Nanobody substitutions against a bacterial DUF2283 domain-containing protein

A phenylalanine in a short helix is the most distinctive residue of the site examined here, among the strands and loops of a bacterial DUF2283 domain-containing protein. All structures and effects described come from computational prediction, and none is measured.

Target sequence: MKISYDPKIDAMYICFKSGKYDRTKKITDDILVDVTKKGDVLGLEILDAKKQFGDIKQAKIEFSPKPSYQSA

Starting nanobody (VHH) sequence: QVQLVESGGGLVQAGGSLRLSCAASGYTSSIGFIGWFRQAPGKEREGVAAMFRKDGVTLYADSVKGRFTISRDKGKNTVYLQMDSLKPEDTATYYCAAVSFDPRGYISEQWGQGTQVTVSS

Computed backbone of the complex, before any changes:
Amino acid sequence: MKISYDPKIDAMYICFKSGKYDRTKKITDDILVDVTKKGDVLGLEILDAKKQFGDIKQAKIEFSPKPSYQSA
Amino acid sequence: QVQLVESGGGLVQAGGSLRLSCAASGYTSSIGFIGWFRQAPGKEREGVAAMFRKDGVTLYADSVKGRFTISRDKGKNTVYLQMDSLKPEDTATYYCAAVSFDPRGYISEQWGQGTQVTVSS
């Protein structure tokens, strides 16, 4: 399991497995799910991450900005 | 900090059912996400099911949708995986894992020791 946090937009991504991204489904206003064309769950996008989890340090997180936030 | 203990694994025939339990202890209010992962011999570990603490969002791997159900005890720090219609390809070591957010802003992963599930034909 890989966890990425982008502090510029306060968004967290939790990757469950590798695969070809197809689309993102909205579960709640702050929780989005990335899926493959077949519907396999790849990961979670968590918006307003500090509001939900408090301050986030990079020491145990692989930092990787998620382009879907900026492309949308 | 957070300790996770799995139980409920065993040997079962195809088509049978098992219920796994994951008891969390320690600083459990820091858990933001908890889930089940499995690893079969010679394969990569994969996510099976997960539950988000806030909003109660649940997620399933495509291979287990409709057969497995993740749930939690409302008043307790125990998460369950109900596994129905088991298949031989479900044979694996099942791990409970949590993502915790401590007050200083550090994120940590916590893993249980694993419990063996064996499904015979």

Numbering is sequential along each chain and follows no antibody scheme. Each round makes substitutions in the baseline, the best binder so far. The starting binder has no reliably modelled position on the target.

Round 1. With F33D, V99F and I107T, the binder is predicted to grip the target worse. The substitutions put a charge in CDR1, and a bulkier ring and a hydroxyl in CDR3. Neither version docks convincingly, so contacts cannot explain the decline.

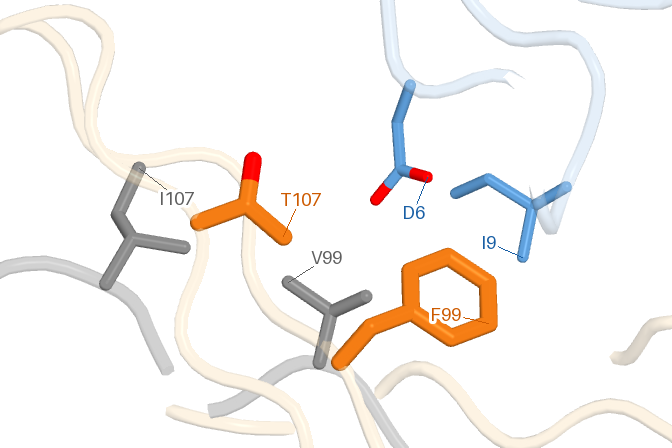
I107T and V99F near target Asp6 and Ile9, with the old binder laid onto the new pose (old side chains gray, new ones orange, target residues blue). The close-ups each come from a single predicted structure, whose polar contacts are dashed; the text follows the consensus of the predictions, so the two can differ.

Round 2. S30G gives a variant with about the same predicted affinity as the baseline. It removes a small polar side chain from CDR1, and the glycine makes no consistent contact with the target. The starting binder remains the baseline.

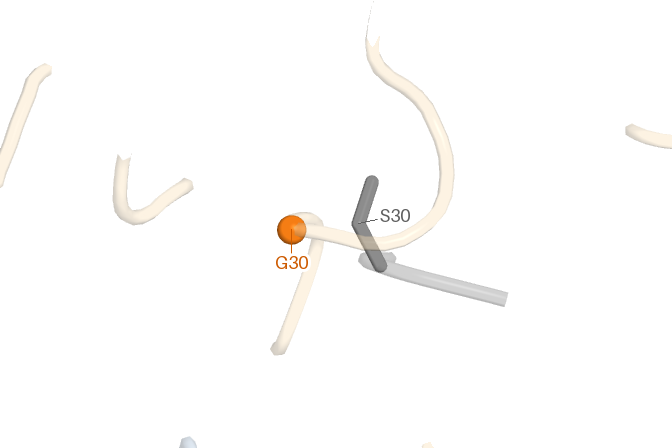
S30G, with no target residue near enough to be drawn.

Round 3. With V57T and R104G, the modelled hold on the target is essentially unchanged. CDR2 gains a hydroxyl and CDR3 loses a positive charge, but the binding position stays uncertain. Neither substitution is kept.

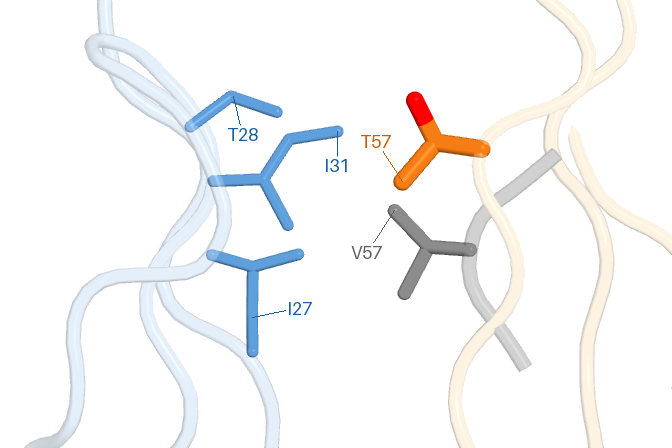
V57T with target Ile27, Thr28 and Ile31.

Round 4. F33V, F52N and D55E together are a predicted regression from the baseline. The binder loses aromatic rings from CDR1 and CDR2 while keeping an acid at position 55. Lost hydrophobic surface may matter, but there is no dependable model of the complex to confirm it.

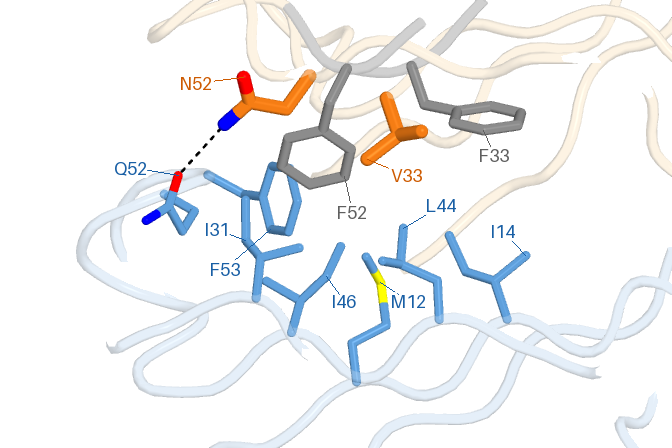
F33V and F52N with target residues including Ile14, Leu44, Ile46 and Phe53.

Round 5. Carrying F52I, L59W and R104D, the binder is expected to grip about as well as before. Two hydrophobic CDR2 side chains change shape and a CDR3 charge is reversed. Docking remains unresolved, and the baseline stands.

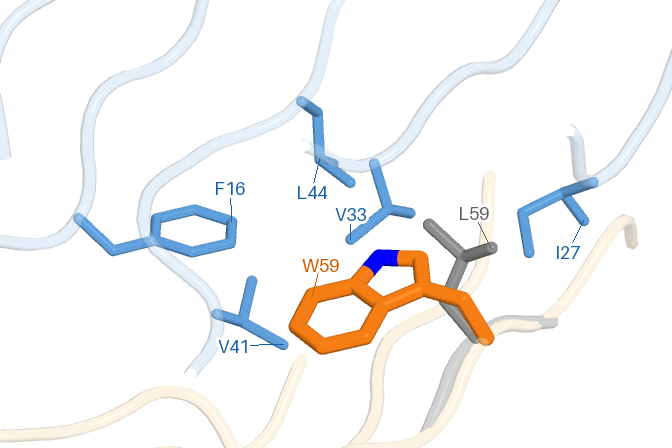
L59W near target Phe16, Ile27, Val33 and Leu44, with the old binder laid onto the new pose.

Round 6. The variant with F52Y, L59D and Y106A loses predicted affinity. CDR2 becomes more polar and CDR3 gives up a ring. With no trustworthy placement before or after, the loss cannot be traced to any contact.

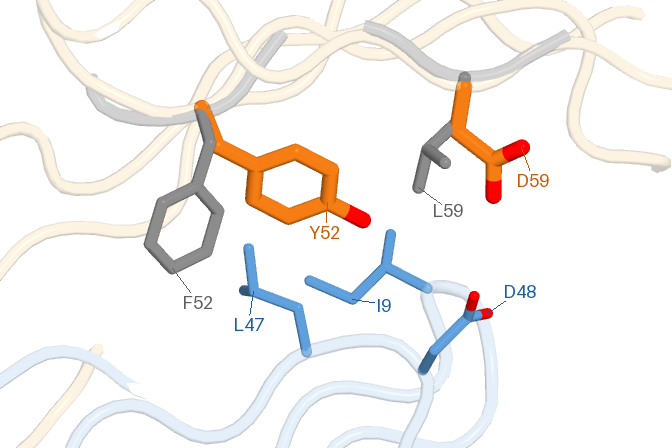
F52Y and L59D near target Ile9, Leu47 and Asp48, with the old binder laid onto the new pose.

Round 7. With F33Y and Y106R, the computed hold loosens. One substitution adds a hydroxyl to a CDR1 ring, and the other replaces a CDR3 ring with a long cation. The binder again fails to settle on the target, leaving the cause open.

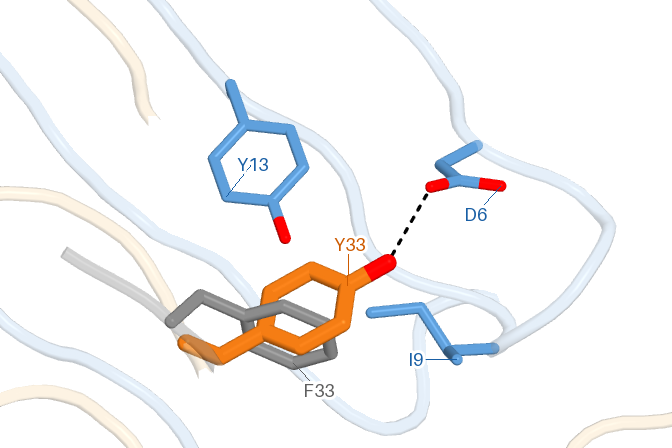
F33Y near target Asp6, Ile9 and Tyr13, with the old binder laid onto the new pose.

Round 8. D55S and F101I are a predicted improvement and become the new baseline. Where the earlier binder has no definable contacts, Ser55 in CDR2 now hydrogen-bonds to target Gln52, and Ile101 in CDR3 rests against target Phe53 and Ile56. A small neutral hydroxyl suits the glutamine amide, and a branched aliphatic chain suits the two nonpolar residues. Either substitution, or both, could be responsible.

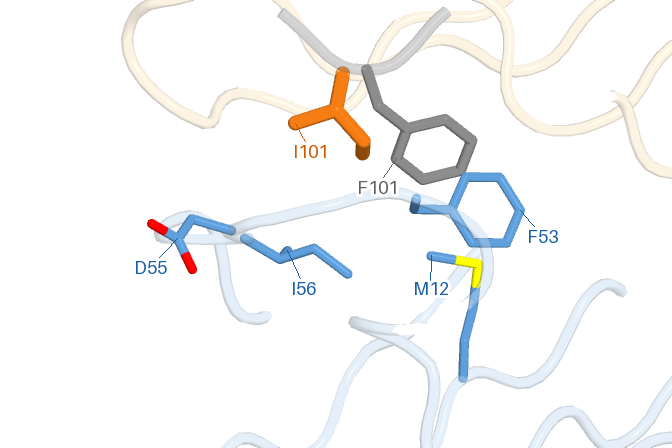
F101I with target Met12, Phe53, Asp55 and Ile56.

Round 9. With L59I alone, the binder is predicted to grip the target better, and the substitution is kept. In CDR2, Leu59 contacts target Leu44, whereas Ile59 reaches both Leu44 and Val33. Branching closer to the backbone probably fits this nonpolar strand surface better. In the framework, binder Phe37 gains contact with target Met1, and binder Glu44 hydrogen-bonds to the backbone of target Ser18. Binder Ile107 loses contact with target Ile61.

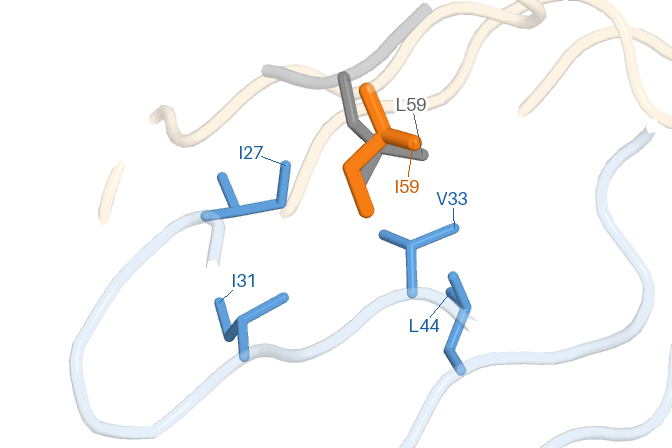
L59I with target Ile27, Ile31, Val33 and Leu44.

Round 10. R104S, Y106E and E109D, all in CDR3, bring a large loss of predicted affinity. Binder position 104 only grazes target Lys57 in either form. Tyr106 lies against target Gln58, which Glu106 hardly reaches. Asp109 keeps the contact with target Met1 and adds a hydrogen bond to its backbone, while binder Glu44 loses its bond to the backbone of target Ser18. The missing ring is a plausible cause, though the loop also becomes more negative.

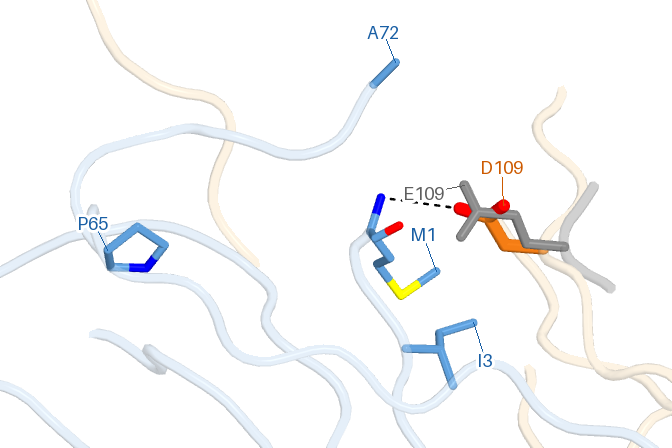
E109D with target Met1, Ile3, Pro65 and Ala72.

Round 11. With S55L, I101E and I107V, the modelled hold loosens greatly. Binder Leu55 contacts target Ile31 and Gln52 but lacks the serine's hydrogen bond. Glu101 merely skims target Phe53 through Ile56, placing a charge where isoleucine fits snugly. Val107 keeps target Ile56 but loses Ile3 and Met12. Binder Phe52 also parts from target Phe53, and binder Val57 from target Ile31. New hydrogen bonds to the backbone at target Lys51 and Gln58 apparently cannot offset the weaker nonpolar packing.

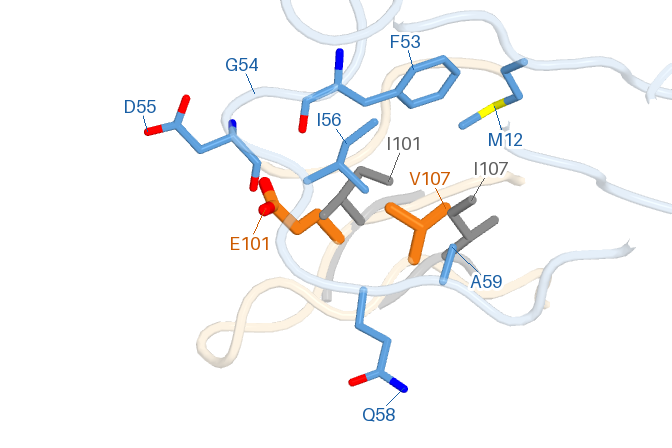
I107V and I101E with target residues including Met12, Phe53, Ile56 and Gln58.

Round 12. T28I, V57T and D102T improve on the baseline in the prediction, and all are carried forward. Binder position 28 makes no lasting contact in either form. Val57 contacts target Thr28 and Ile31, whereas Thr57 keeps only Ile31. Thr102 brushes target Glu62, so removing the aspartate may ease a repulsion. Binder Glu46 gains contact with target Lys17, and binder Ile107 regains target Ile61. The substituted residues' own contacts do little to explain the gain.

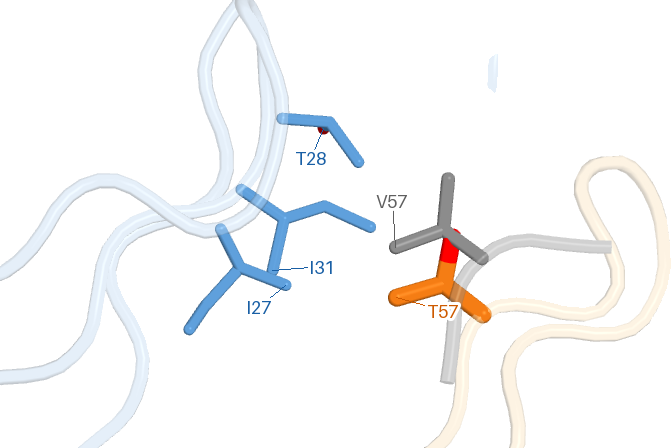
V57T with target Ile27, Thr28 and Ile31.

Round 13. With S29D, F33L and K54R, the binder is expected to grip better, and this variant becomes the baseline. Binder position 29 stays clear of the target. Phe33 contacts target Ile14, Leu44 and Phe53, but Leu33 retains only Phe53. Lys54 lies against target Gln52, while Arg54 lightly touches Lys50 through Gln52. Target Gln52 now meets binder Phe52 and again hydrogen-bonds to binder Ser55, so the smaller leucine may let CDR2 seat better on the helix. The gain comes despite lost framework contacts along target Phe16 to Ser18, and despite binder Glu46 approaching the like-charged target Asp40.

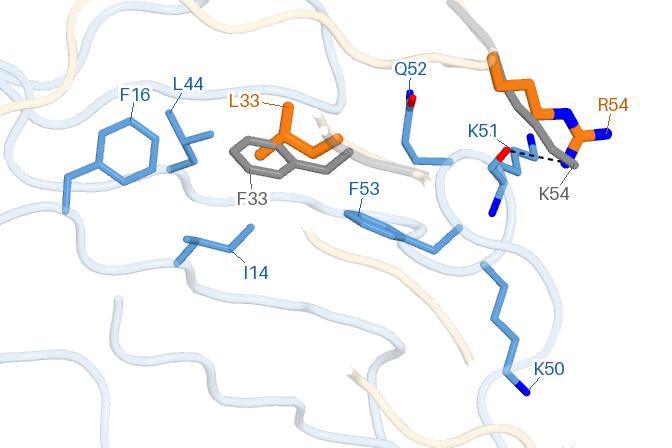
F33L and K54R with target residues including Ile14, Leu44, Gln52 and Phe53.

Round 14. The variant with G32Q, R104T and S108T drops sharply in predicted affinity. Binder Gly32 only grazes target Gln52 and Phe53, whereas Gln32 presses against Phe53. Binder Phe52 and Ser55 both lose their contacts with target Gln52. Binder position 104 still skims target Lys57, and 108 has no regular partner. A side chain at position 32 may therefore crowd the helix away from CDR2.

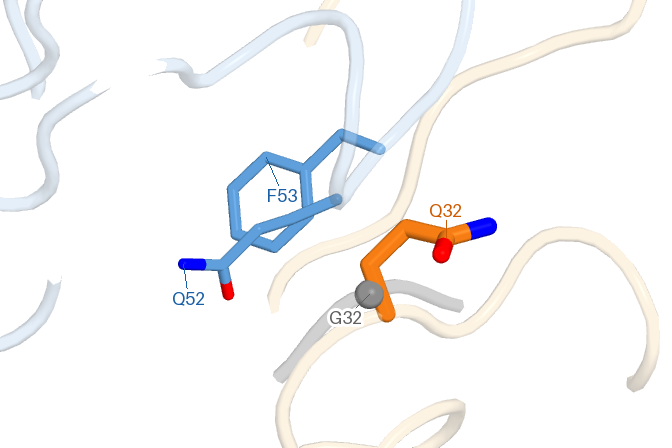
G32Q with target Gln52 and Phe53.

Round 15. With T58S, A97S and Y106T, the computed hold is far looser. In the baseline, binder Thr58 and Ala97 make only marginal contact with target Ile27 and Met1, respectively, while Tyr106 lies against target Gln58. The variant cannot be placed reliably. Losing the ring is again a candidate cause, although the other substitutions could disturb the nanobody's own structure.

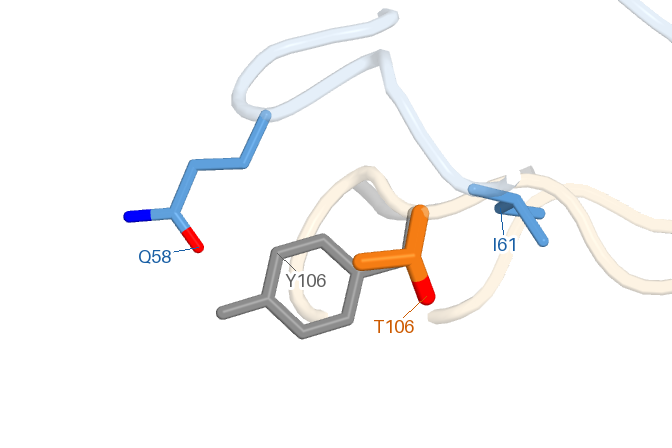
Y106T near target Gln58 and Ile61, with the variant laid onto the earlier design's pose.

Round 16. S55T and Y106F make no appreciable predicted difference, and the baseline stays. Binder Thr55 preserves the hydrogen bond to target Gln52, and Phe106 preserves the contact with target Gln58. This suggests that the hydroxyl is the useful feature at position 55, and the ring at position 106.

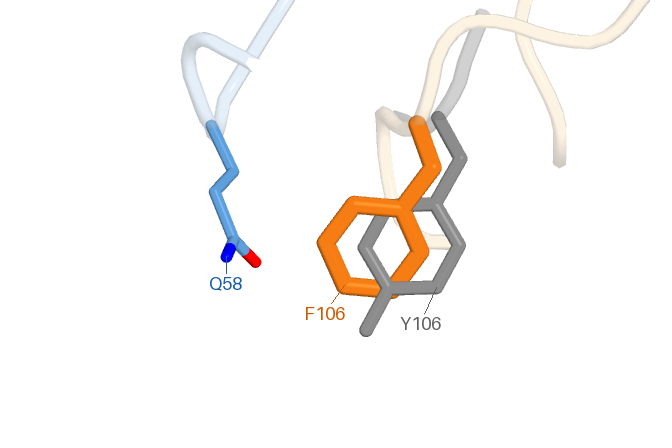
Y106F with target Gln58.

Round 17. With S55A and I107R, the binder is predicted to grip far worse. Alanine cannot make the side-chain hydrogen bond from binder Ser55 to target Gln52. Binder Ile107 nestles among target Ile3, Tyr5, Met12 and Ile56, a largely nonpolar pocket where an arginine's charge would probably be costly. No credible docking survives, and the two effects cannot be separated.

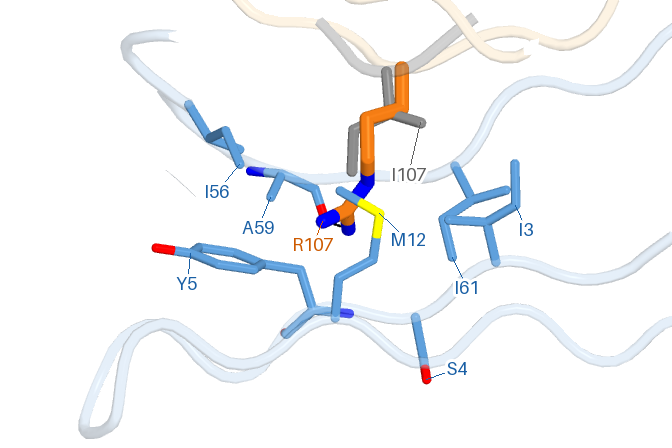
I107R with target residues including Ile3, Tyr5, Met12 and Ile56.

Round 18. G32F, S55D and E109R cause a large fall in predicted affinity. A ring replaces the binder glycine beside target Gln52 and Phe53, and position 55 reverts to its starting acid. Arginine replaces the glutamate that contacts target Met1 and hydrogen-bonds to its backbone. The variant's placement is uncertain, so crowding at the helix and the loss of polar contacts are both only possibilities.

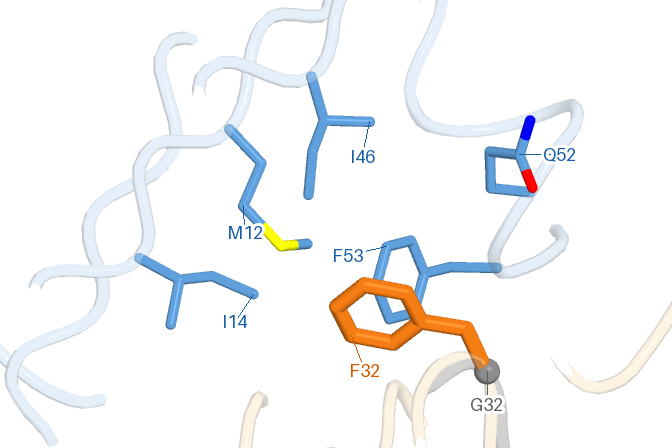
G32F near target Ile46, Gln52 and Phe53, with the variant laid onto the earlier design's pose.

Round 19. With F52N, S55V and Y106R, the modelled hold loosens drastically. Binder Phe52 spans target Ile31, Ile46, Gln52 and Phe53, a mostly nonpolar surface that a small amide would be expected to cover poorly. Val55 has no hydroxyl for target Gln52, and Arg106 removes the ring beside target Gln58. The variant no longer docks convincingly, and any of these changes could contribute.

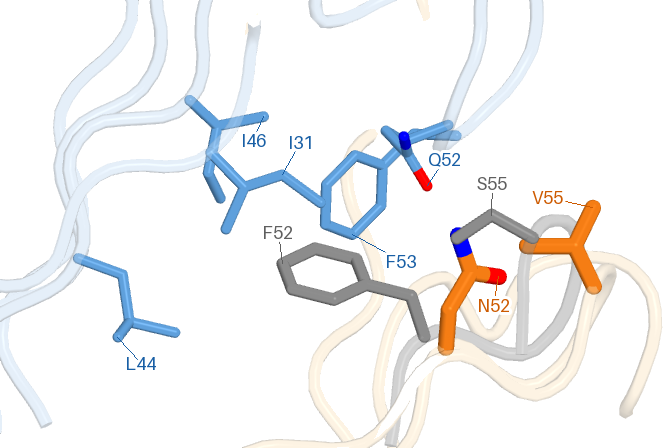
F52N and S55V near target Ile31, Ile46, Gln52 and Phe53, with the variant laid onto the earlier design's pose.

The best design is the baseline from round 13, which carries T28I, S29D, F33L, K54R, D55S, V57T, L59I, F101I and D102T. It is predicted to bind far better than the starting nanobody, with a confidently modelled interface.

Final sequence: QVQLVESGGGLVQAGGSLRLSCAASGYIDSIGLIGWFRQAPGKEREGVAAMFRRSGTTIYADSVKGRFTISRDKGKNTVYLQMDSLKPEDTATYYCAAVSITPRGYISEQWGQGTQVTVSS

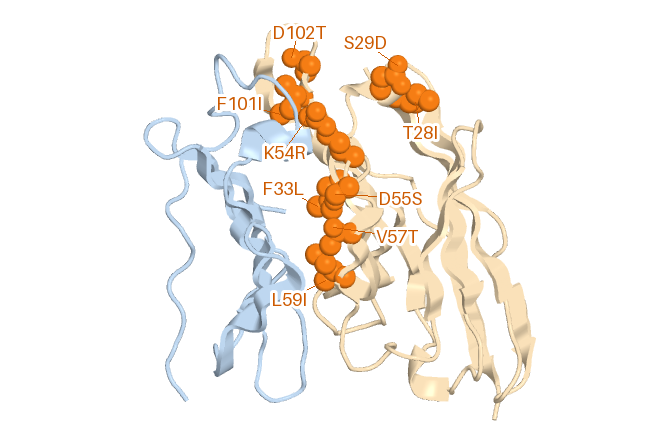
The final complex, with the target pale blue, the binder pale orange and side chains that differ from the start as orange spheres.

The predictions favor a binder that surrounds target Phe53 with nonpolar side chains, here Leu33, Phe52, Val99 and Ile101. Binder Ile107 fills the neighboring pocket at target Ile3, Tyr5, Met12 and Ile56. Binder Ile59 covers target Val33 and Leu44, and it is the only favorable substitution tested alone.

Around this core, the models favor a small hydroxyl-bearing residue at binder position 55 for target Gln52, an aromatic ring at 106 for target Gln58, and glycine at 32 beside the helix. Binder Phe37, Glu109 and Trp111 gather around target Met1. At the edge, binder Glu44 hydrogen-bonds to target Ser18, and binder Asp62 forms salt bridges with target Arg23 and Lys25, though no round tests these framework residues.

The predictions disfavor charge at binder positions 101 and 107, a smaller or polar residue at 107, bulk at 32, a small polar residue at 52, and loss of the hydroxyl at 55 or the ring at 106. Each of these cautions is inferred from substitutions made in combination.